# Side chains at the interface: a minibinder for a phosphotransfer protein

A histidine, the residue that gives this target its name, sits on one of the helices that form the binding site. The target is a histidine-containing phosphotransfer protein from Triticinae, and its partner here is a 63-residue minibinder.

Target sequence: MSAAALRSQLNEHISYMYATGILDEYYQQLQSPQDEGFVPEVINIFLGDADRMLNDITSLLNLPVVDFEMVGELVHQLKACSCSVGARKVNLACEHFRQFYKAKNKEGCLTALNLLRNEFYDVRGRLQAIMQLEQQIAALGPK

Starting binder: RRVSSSLISRAVFVARTAAGDTGDPEAAREAEEFIEFLRGMTDRRAALRDVFKFVYVIQKRHE

In silico complex, binder last:
């Protein structure tokens, strides 16, 4: 498969993510032809931090007494990093979550956590696919 | 060694947009101070995490 064909496939994946609202204009602002290593580094930090925050939220909600203030703190941190990288649906899922921890509604928090996980896993898989395509293009060299 | 100009350009966009969304002139001043702080940094990974933290602080204050 040619580098041109792989670039076309990559562009189609990114265009789909914009069209469906998975990514927003903040992601576009991360991209630069002068520093192609920047976006993978930002994505890897985001994916690692988000995964850790989701695991911590899960642990807090499974305790016999739920610390809703700490749940809210972690959800807010996840919202901020998702906003910073343009992961729009993750950001919106964090905003949706807010009503439930403010109300100290454990059942609502668990439902919102499932939504948030699903949005994160979806964007993670799509971002990882983009990075794999970029690696394939780089492996082909200048042709 | 200082962080790249392309990282700084993107941090500027993110920080100014987060501050501008608040409508608070104090947030705008803080964004400019934060941007100058980033220009002096040498660790790209730490700089990126500081951008996330700045957005968190600004959003939390205006929650």
């Amino acid at each position: 498969m040619s580098a041109a064909a792989l670039r076309s496939q990559l562009n189609e994946h990114i265009s789909y993510m914009y069209a469906t609202g998975i990514l927003d204009e903040y992601y576009q602002q991360l991209q630069s032809p002068q520093d192609e290593g920047f976006v993978p580094e930002v994505i890897n930090i985001f994916l690692g931090d988000a995964d850790r925050m989701l695991n911590d939220i899960t642990s807090l909600l499974n305790l016999p007494v739920v610390d809703f203030e700490m749940v809210g703190e972690l959800v807010h941190q996840l919202k901020a990093c998702s906003c910073s990288v343009g992961a729009r649906k993750v950001n919106l899922a964090c905003e949706h979550f807010r009503q439930f921890y403010k109300a100290k509604n454990k059942e609502g928090c668990l439902t919102a956590l499932n939504l948030l996980r699903n949005e994160f896993y979806d964007v993670r898989g799509r971002l990882q696919a983009i990075m794999q395509l970029e690696q394939q293009i780089a492996a082909l060299g200048p042709k | 060694r200082r962080v790249s100009s392309s990282l700084i350009s993107r941090a500027v966009f993110v920080a100014r947009t987060a501050a501008g969304d608040t409508g608070d002139p104090e947030a705008a001043r803080e964004a400019e101070e934060f941007i100058e702080f980033l220009r002096g940094m040498t660790d790209r990974r730490a700089a990126l995490r500081d951008v996330f933290k700045f957005v968190y602080v600004i959003q939390k204050r205006h929650e």

All structures and binding effects below are computed predictions, not experimental measurements. The binder meets the target mainly through helices 1 and 3. Each mutant is made from, and compared with, the best design so far, called the incumbent. Substitutions are always in the binder.

## Mutant 1

Q: I'm worried Asp21→Met + Gln59→Met might wreck binding. Should I be?

A: Yes, binding is predicted to worsen. Asp21 in helix 1 only grazes target Tyr26, and Gln59 in helix 3 brushes target His76, Lys79, Ala80 and Cys83. The mutant cannot be placed reliably on the target, so contacts cannot explain the loss. The starting design stays.

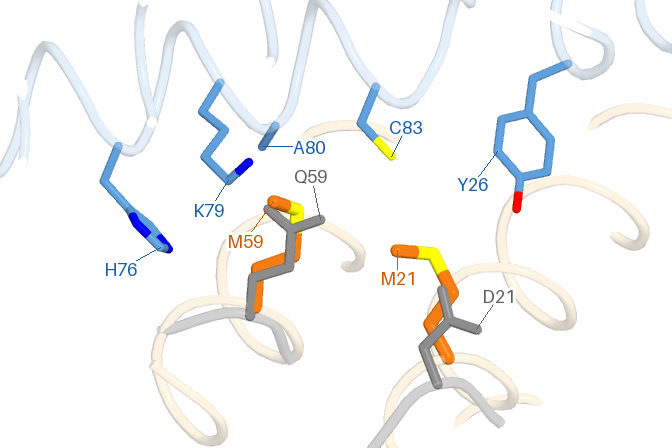
Asp21→Met + Gln59→Met near target Tyr26, His76 and Lys79, with old side chains gray, new ones orange and target residues blue. Dashes in these pictures mark polar contacts in a single prediction; the description keeps to bonds found in a majority of the models.

## Mutant 2

Q: Would Arg10→Trp disrupt binding to the target?

A: No, predicted binding improves greatly. In helix 1, arginine lies against target Gln29, Leu30, Ser32 and Phe38, with hydrogen bonds to the first three. Tryptophan gives up those bonds but keeps most of the packing, reaches target Val42 and Ser84, and hydrogen-bonds to the Ser84 backbone. Its broad ring probably fills this largely nonpolar space better. This mutant becomes the incumbent.

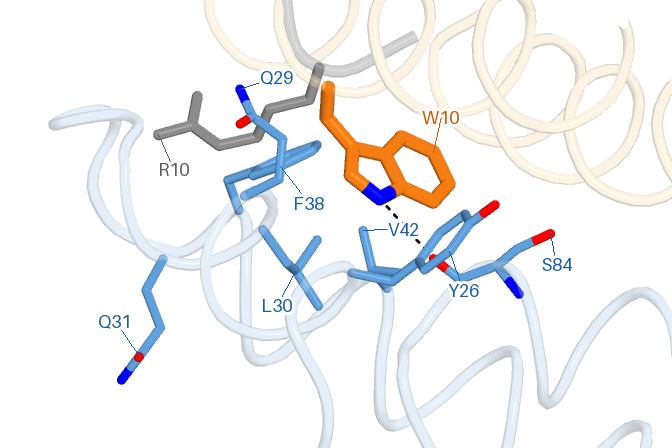
Arg10→Trp among target Gln29, Leu30, Phe38, Val42 and Ser84.

## Mutant 3

Q: What's the likely effect of Lys60→Ile?

A: Likely no real change in predicted binding, so lysine stays. This helix 3 position loses its salt bridge to target Glu73 and most of its contact with target His76. Binder Tyr56 also loses its bond to Glu73, while binder Gln59 gains one to His76, perhaps compensating.

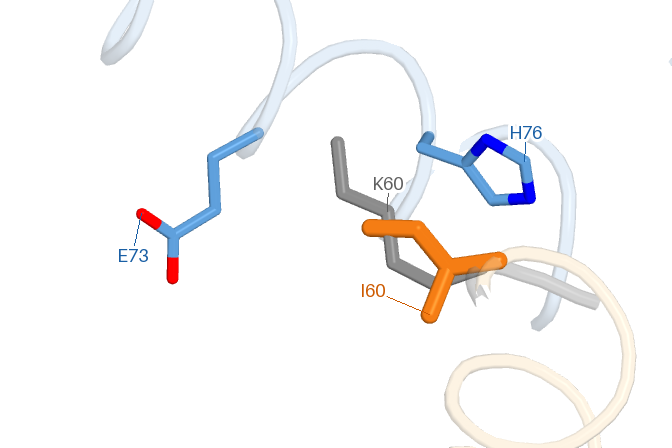
Lys60→Ile beside target Glu73 and His76.

## Mutant 4

Q: What happens to affinity when Arg49→Leu + Phe52→Tyr is introduced?

A: Predicted affinity falls sharply, and the incumbent stands. In helix 3, Leu49 forfeits arginine's salt bridge to target Asp49 and most of its contact with target Ile45. Tyr52 still rests on target Cys81, Ser84 and Val85, adding a hydrogen bond to the target's Val42 backbone. The lost charge pair, the cost of burying a hydroxyl, or both could be responsible.

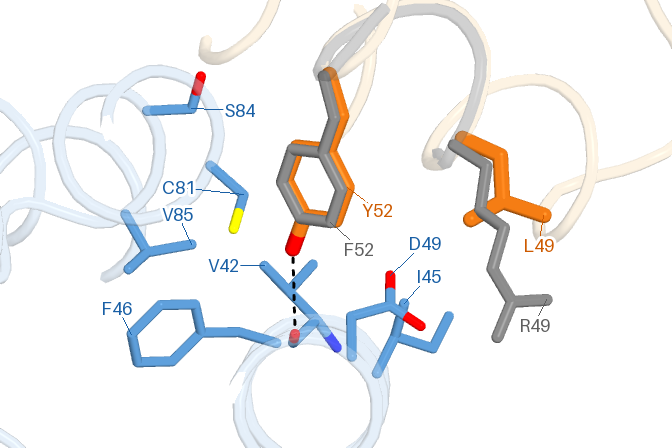
Arg49→Leu + Phe52→Tyr with target Val42, Ile45, Asp49, Cys81 and Val85.

## Mutant 5

Q: Should Val14→Phe + Phe52→Ile be avoided?

A: Yes, modelled binding drops steeply, and neither is kept. Phe14 in helix 1 adds target Cys83 to valine's partners, Tyr26 and Ser84, but Ile52 no longer reaches target Val85. Binder Trp10 and Val55 also lose target Val42 and Ala80, respectively. Redistributing bulk may spoil the fit across both helices.

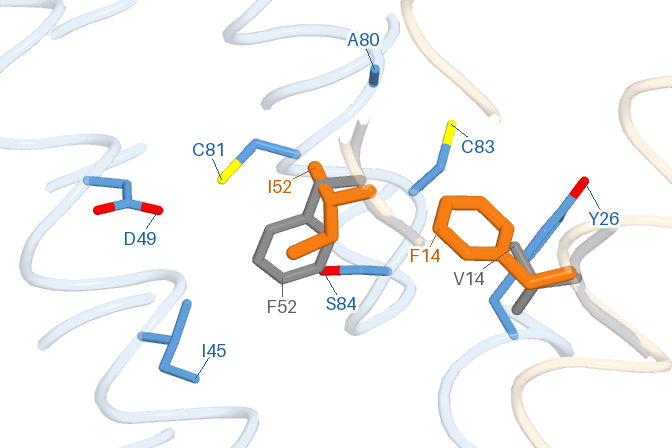
Val14→Phe + Phe52→Ile with target Tyr26, Cys81, Cys83 and Ser84.

## Mutant 6

Q: How does Ser6→Gln stack up against the incumbent?

A: Roughly level in predicted binding, so serine stays. Early in helix 1, glutamine retains contact with target Asp35 and Phe38, adds Ser32 and hydrogen-bonds to the Leu30 backbone. Binder Trp10 slips off target Val42, possibly offsetting those gains.

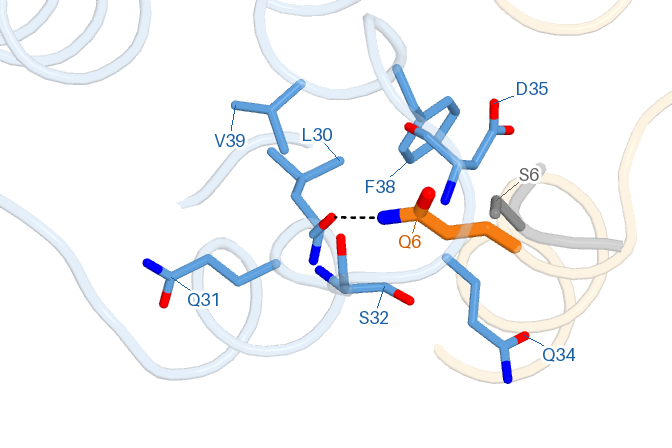
Ser6→Gln near target Leu30, Ser32, Asp35 and Phe38.

## Mutant 7

Q: Should I worry that Gln59→Glu might wreck binding?

A: No, it seems to leave computed binding alone. Glutamate turns a glancing contact with target Lys79 into a salt bridge, while binder Ser6 and Arg44 lose contacts with target Asp35. Charge pairs at an interface's edge often yield little because water competes for them. Glutamine stays.

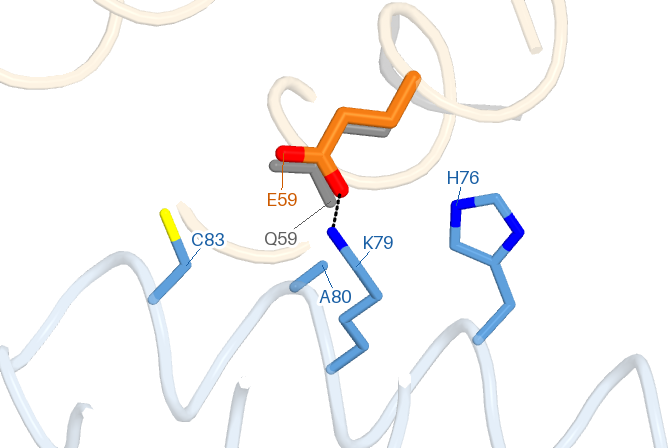
Gln59→Glu near target His76, Lys79, Ala80 and Cys83.

## Mutant 8

Q: Would Leu7→Val + Phe52→His disrupt binding?

A: Yes, binding is predicted to weaken, and the pair is dropped. Val7 in helix 1 meets target Phe38 as leucine does. His52 keeps target Cys81 and hydrogen-bonds to Ser84, but loses Val85. A smaller, polar ring may suit this patch poorly, though the two substitutions are not separated here.

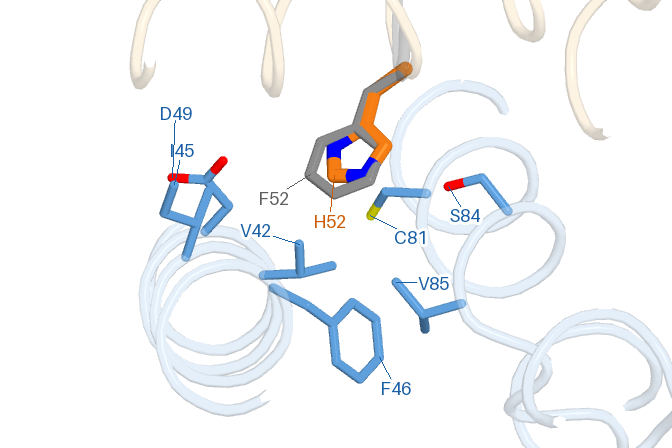
Phe52→His among target Cys81, Ser84 and Val85.

## Mutant 9

Q: What's the likely effect of Gln59→His?

A: No real change in binding is expected. Histidine settles against target Cys83, which glutamine only skims, but that small addition apparently counts for little. The incumbent stands.

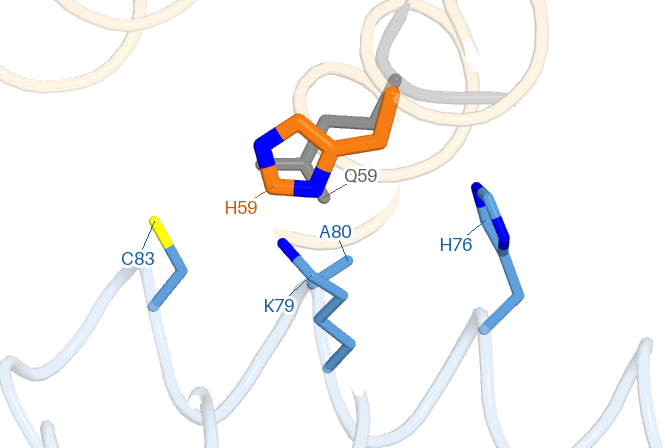
Gln59→His beside target His76, Lys79, Ala80 and Cys83.

## Mutant 10

Q: What happens to affinity when Ser5→Pro enters the binder?

A: Computed affinity holds steady, and serine stays. Neither residue makes lasting contact with the target. Position 5 begins helix 1, and a helix's first turn generally tolerates proline.

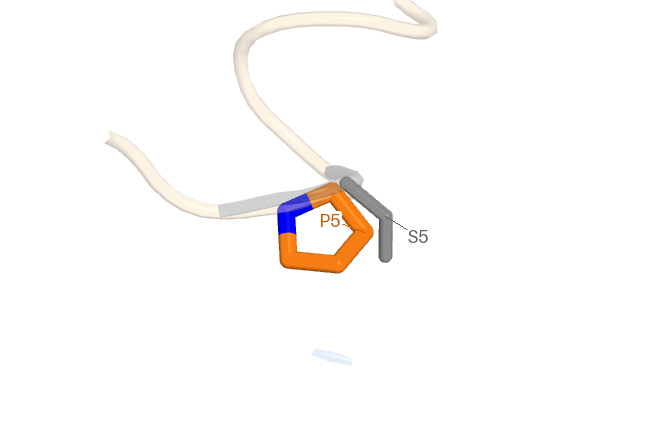
Ser5→Pro, with no target residue close enough to be drawn.

## Mutant 11

Q: Should Thr17→Asn + Lys60→Ala be avoided?

A: Not necessarily; the pair is predicted to be neutral. Asn17 in helix 1 preserves threonine's contact with target Tyr26. Ala60 gives up the salt bridge to target Glu73 and scarcely reaches His76, again suggesting that the lysine is dispensable. Neither is carried forward.

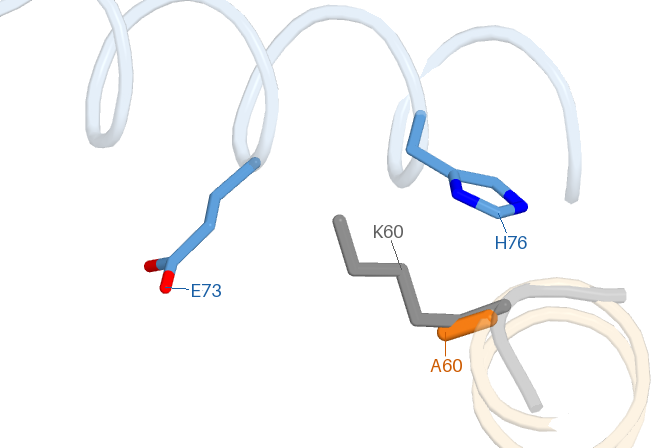
Lys60→Ala beside target Glu73 and His76.

## Mutant 12

Q: How does Ser6→Ala + Tyr56→Leu compare with the incumbent?

A: About even in modelled binding, so the incumbent remains. Ala6 keeps target Phe38 and trades Asp35 for Gln34. In helix 3, Leu56 still lies against target His76 and Gln77 but lacks tyrosine's hydrogen bond to Glu73, which therefore seems inessential.

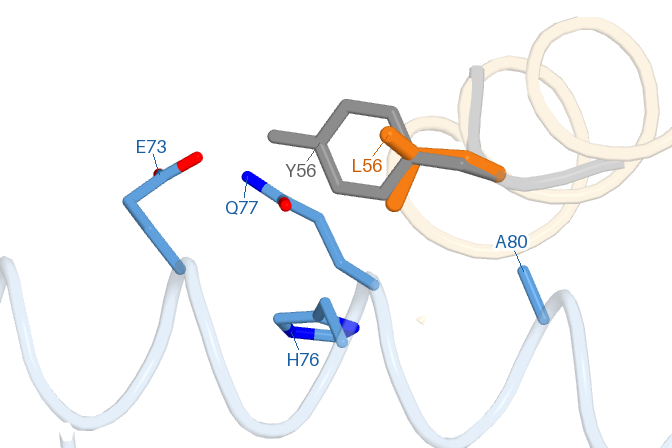
Tyr56→Leu with target Glu73, His76, Gln77 and Ala80.

## Mutant 13

Q: I'm worried Leu7→Tyr + Arg49→Met might hurt binding. Should I be?

A: Yes, predicted binding worsens, and neither is kept. Tyr7 maintains contact with target Phe38, but Met49 hardly reaches target Ile45 and cannot form the salt bridge to target Asp49. Both mutants lacking binder Arg49 fall behind, which implicates its loss, although each carries a second substitution.

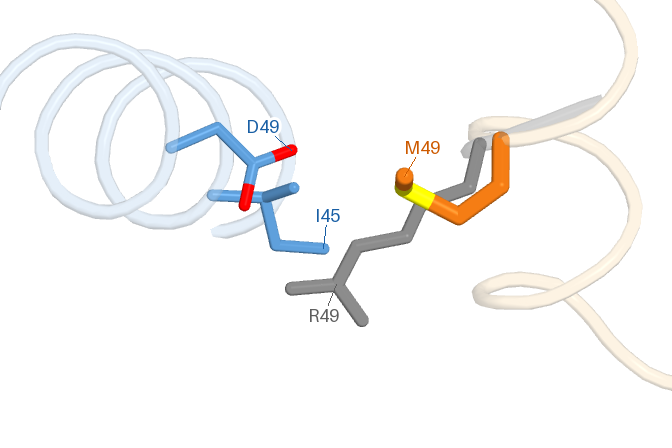
Arg49→Met beside target Ile45 and Asp49.

## Mutant 14

Q: Would Phe13→Tyr disrupt binding to the target?

A: No, modelled binding looks undisturbed. Either ring at this helix 1 position rests against target Tyr26 and Gln29, and the added hydroxyl finds no hydrogen-bond partner on the target. Phenylalanine stays.

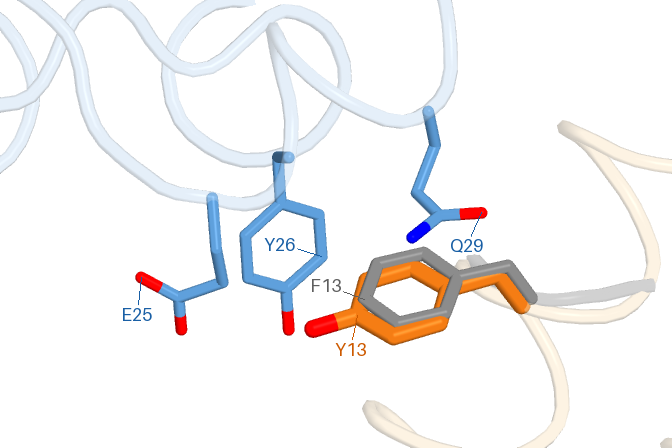
Phe13→Tyr near target Glu25, Tyr26 and Gln29.

## Mutant 15

Q: What's the likely effect of Ala18→Val + Tyr56→Asp?

A: A gain in binding is predicted, and both join Trp10 in the incumbent. In helix 1, Val18 presses against target Tyr26, which alanine only grazes. Asp56 hydrogen-bonds to target His76 instead of Glu73, keeps Gln77 and adds Ala80. Binder Lys60 and Glu63 lose salt bridges to target Glu73 and Lys102, though Glu63 gains a bond to target His76. Closer packing, the new histidine bonds, or both may explain the gain.

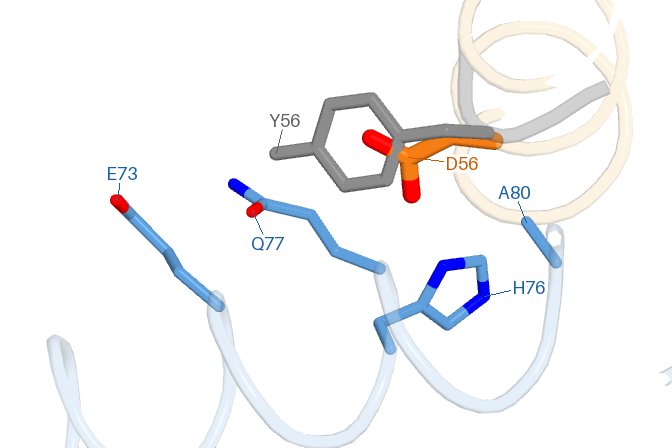
Tyr56→Asp with target Glu73, His76, Gln77 and Ala80.

## Mutant 16

Q: What happens to affinity with Leu7→Val + Lys60→Asn?

A: Predicted affinity holds steady, so neither is adopted. Val7 still meets target Phe38, and Asn60 still meets target His76. Valine's tolerance here suggests that His52 is the likelier liability in mutant 8.

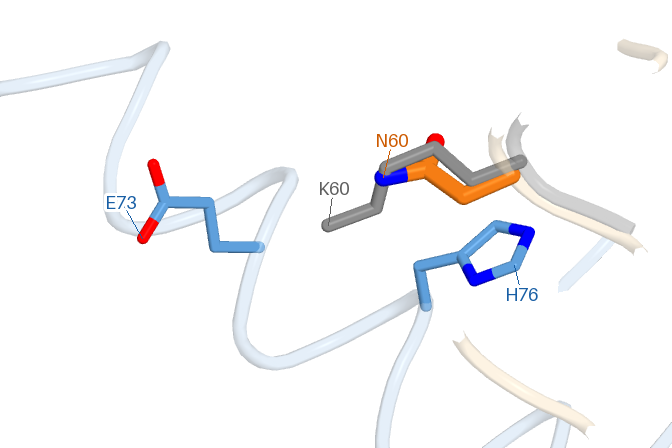
Lys60→Asn beside target Glu73 and His76.

## Mutant 17

Q: Should Arg45→Ile be avoided?

A: Not necessarily; its computed effect is neutral. Both side chains at this helix 3 position lean on the target's own Ile45, and the new one also reaches target Glu41. The positive charge appears unnecessary, but with no gain, arginine stays.

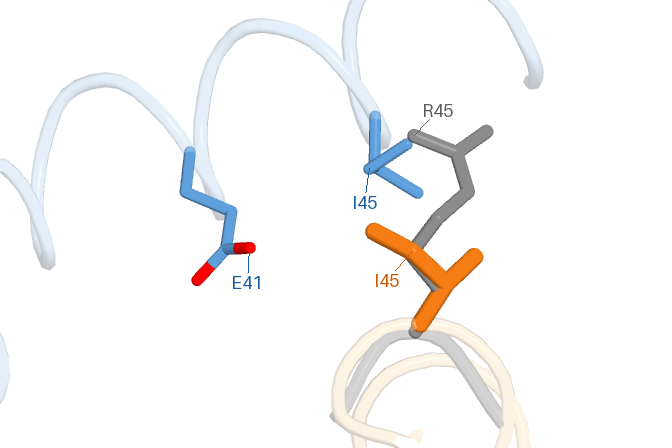
Binder Arg45→Ile beside target Glu41 and Ile45.

## Mutant 18

Q: How does Arg44→Gln + Leu48→Ile stack up against the incumbent?

A: Ahead of it in predicted binding, and both helix 3 substitutions are kept. Gln44 replaces salt bridges to target Asp35 and Glu41 with a hydrogen bond to Glu41. Ile48 adds target Glu41 to leucine's partners, Val42 and Ile45, while binder Phe52 now reaches target Phe46. A snugger helix may outweigh the lost charge pairs, but neither substitution is tested alone.

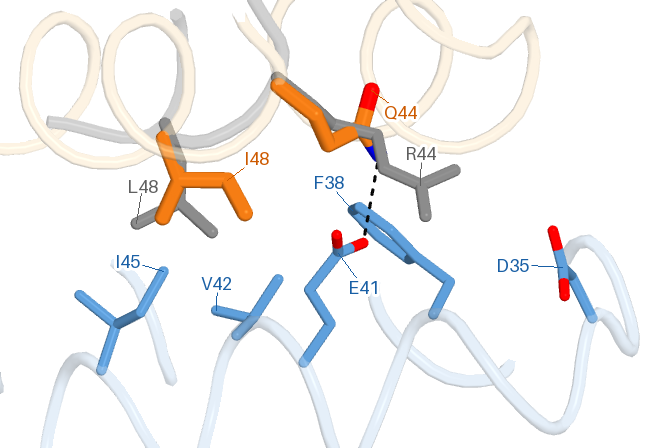
Arg44→Gln + Leu48→Ile with target Asp35, Glu41, Val42 and Ile45.

## Mutant 19

Q: Should I worry that Val18→Ile + Arg45→Ile might wreck binding?

A: No, predicted binding is about the same. Binder position 18 still contacts target Tyr26, and binder position 45 still contacts target Ile45. Neither finds a new partner, and the incumbent stands.

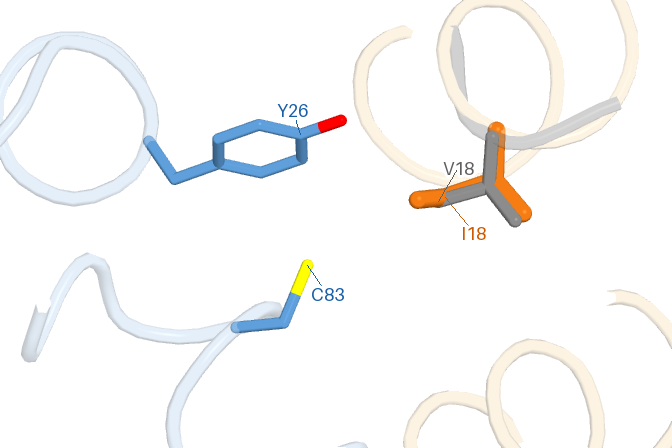
Val18→Ile near target Tyr26 and Cys83.

## What this target wants from a binder

The best design overall is mutant 18, which carries Arg10→Trp + Ala18→Val + Arg44→Gln + Leu48→Ile + Tyr56→Asp. It is predicted to bind far better than the start, with a confidently modelled interface.

Final binder: RRVSSSLISWAVFVARTVAGDTGDPEAAREAEEFIEFLRGMTDQRAAIRDVFKFVDVIQKRHE

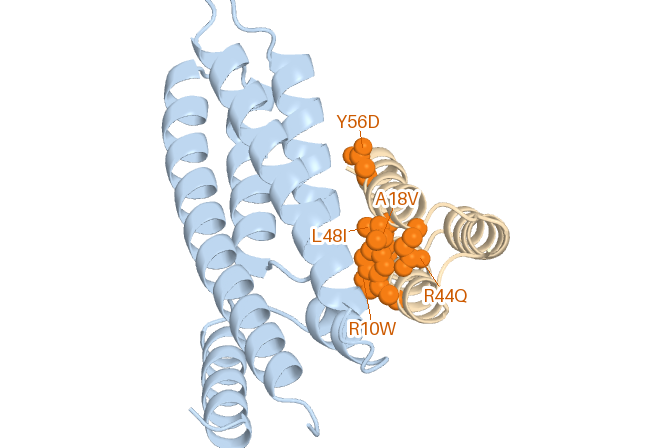
The final complex, with the target pale blue, the binder pale orange and side chains that differ from the start as orange spheres.

The predictions favor a nonpolar centre built around two binder rings. Trp10, the only substitution to yield a gain by itself, spans target Leu30, Phe38 and Val42 and bonds to the Ser84 backbone. Phe52 sits against target Phe46, Cys81, Ser84 and Val85. Beside them, binder Arg49 supplies a positive partner for target Asp49.

Around that centre, the predictions favor two pairs. One combines branched Val18 against target Tyr26 with short, polar Asp56 bonded to target His76. The other combines Gln44 bonded to target Glu41 with Ile48 against target Val42 and Ile45. Binder positions 5, 6, 13, 45 and 60 tolerate the alternatives tried, and an extra salt bridge from position 59 brings no predicted benefit.

The predictions argue against replacing Phe52 with tyrosine, isoleucine or histidine, against a nonpolar residue in place of Arg49, and against methionines at both 21 and 59. Each warning rests on paired substitutions, so partners such as the bulky Phe14 and Tyr7 may share the blame.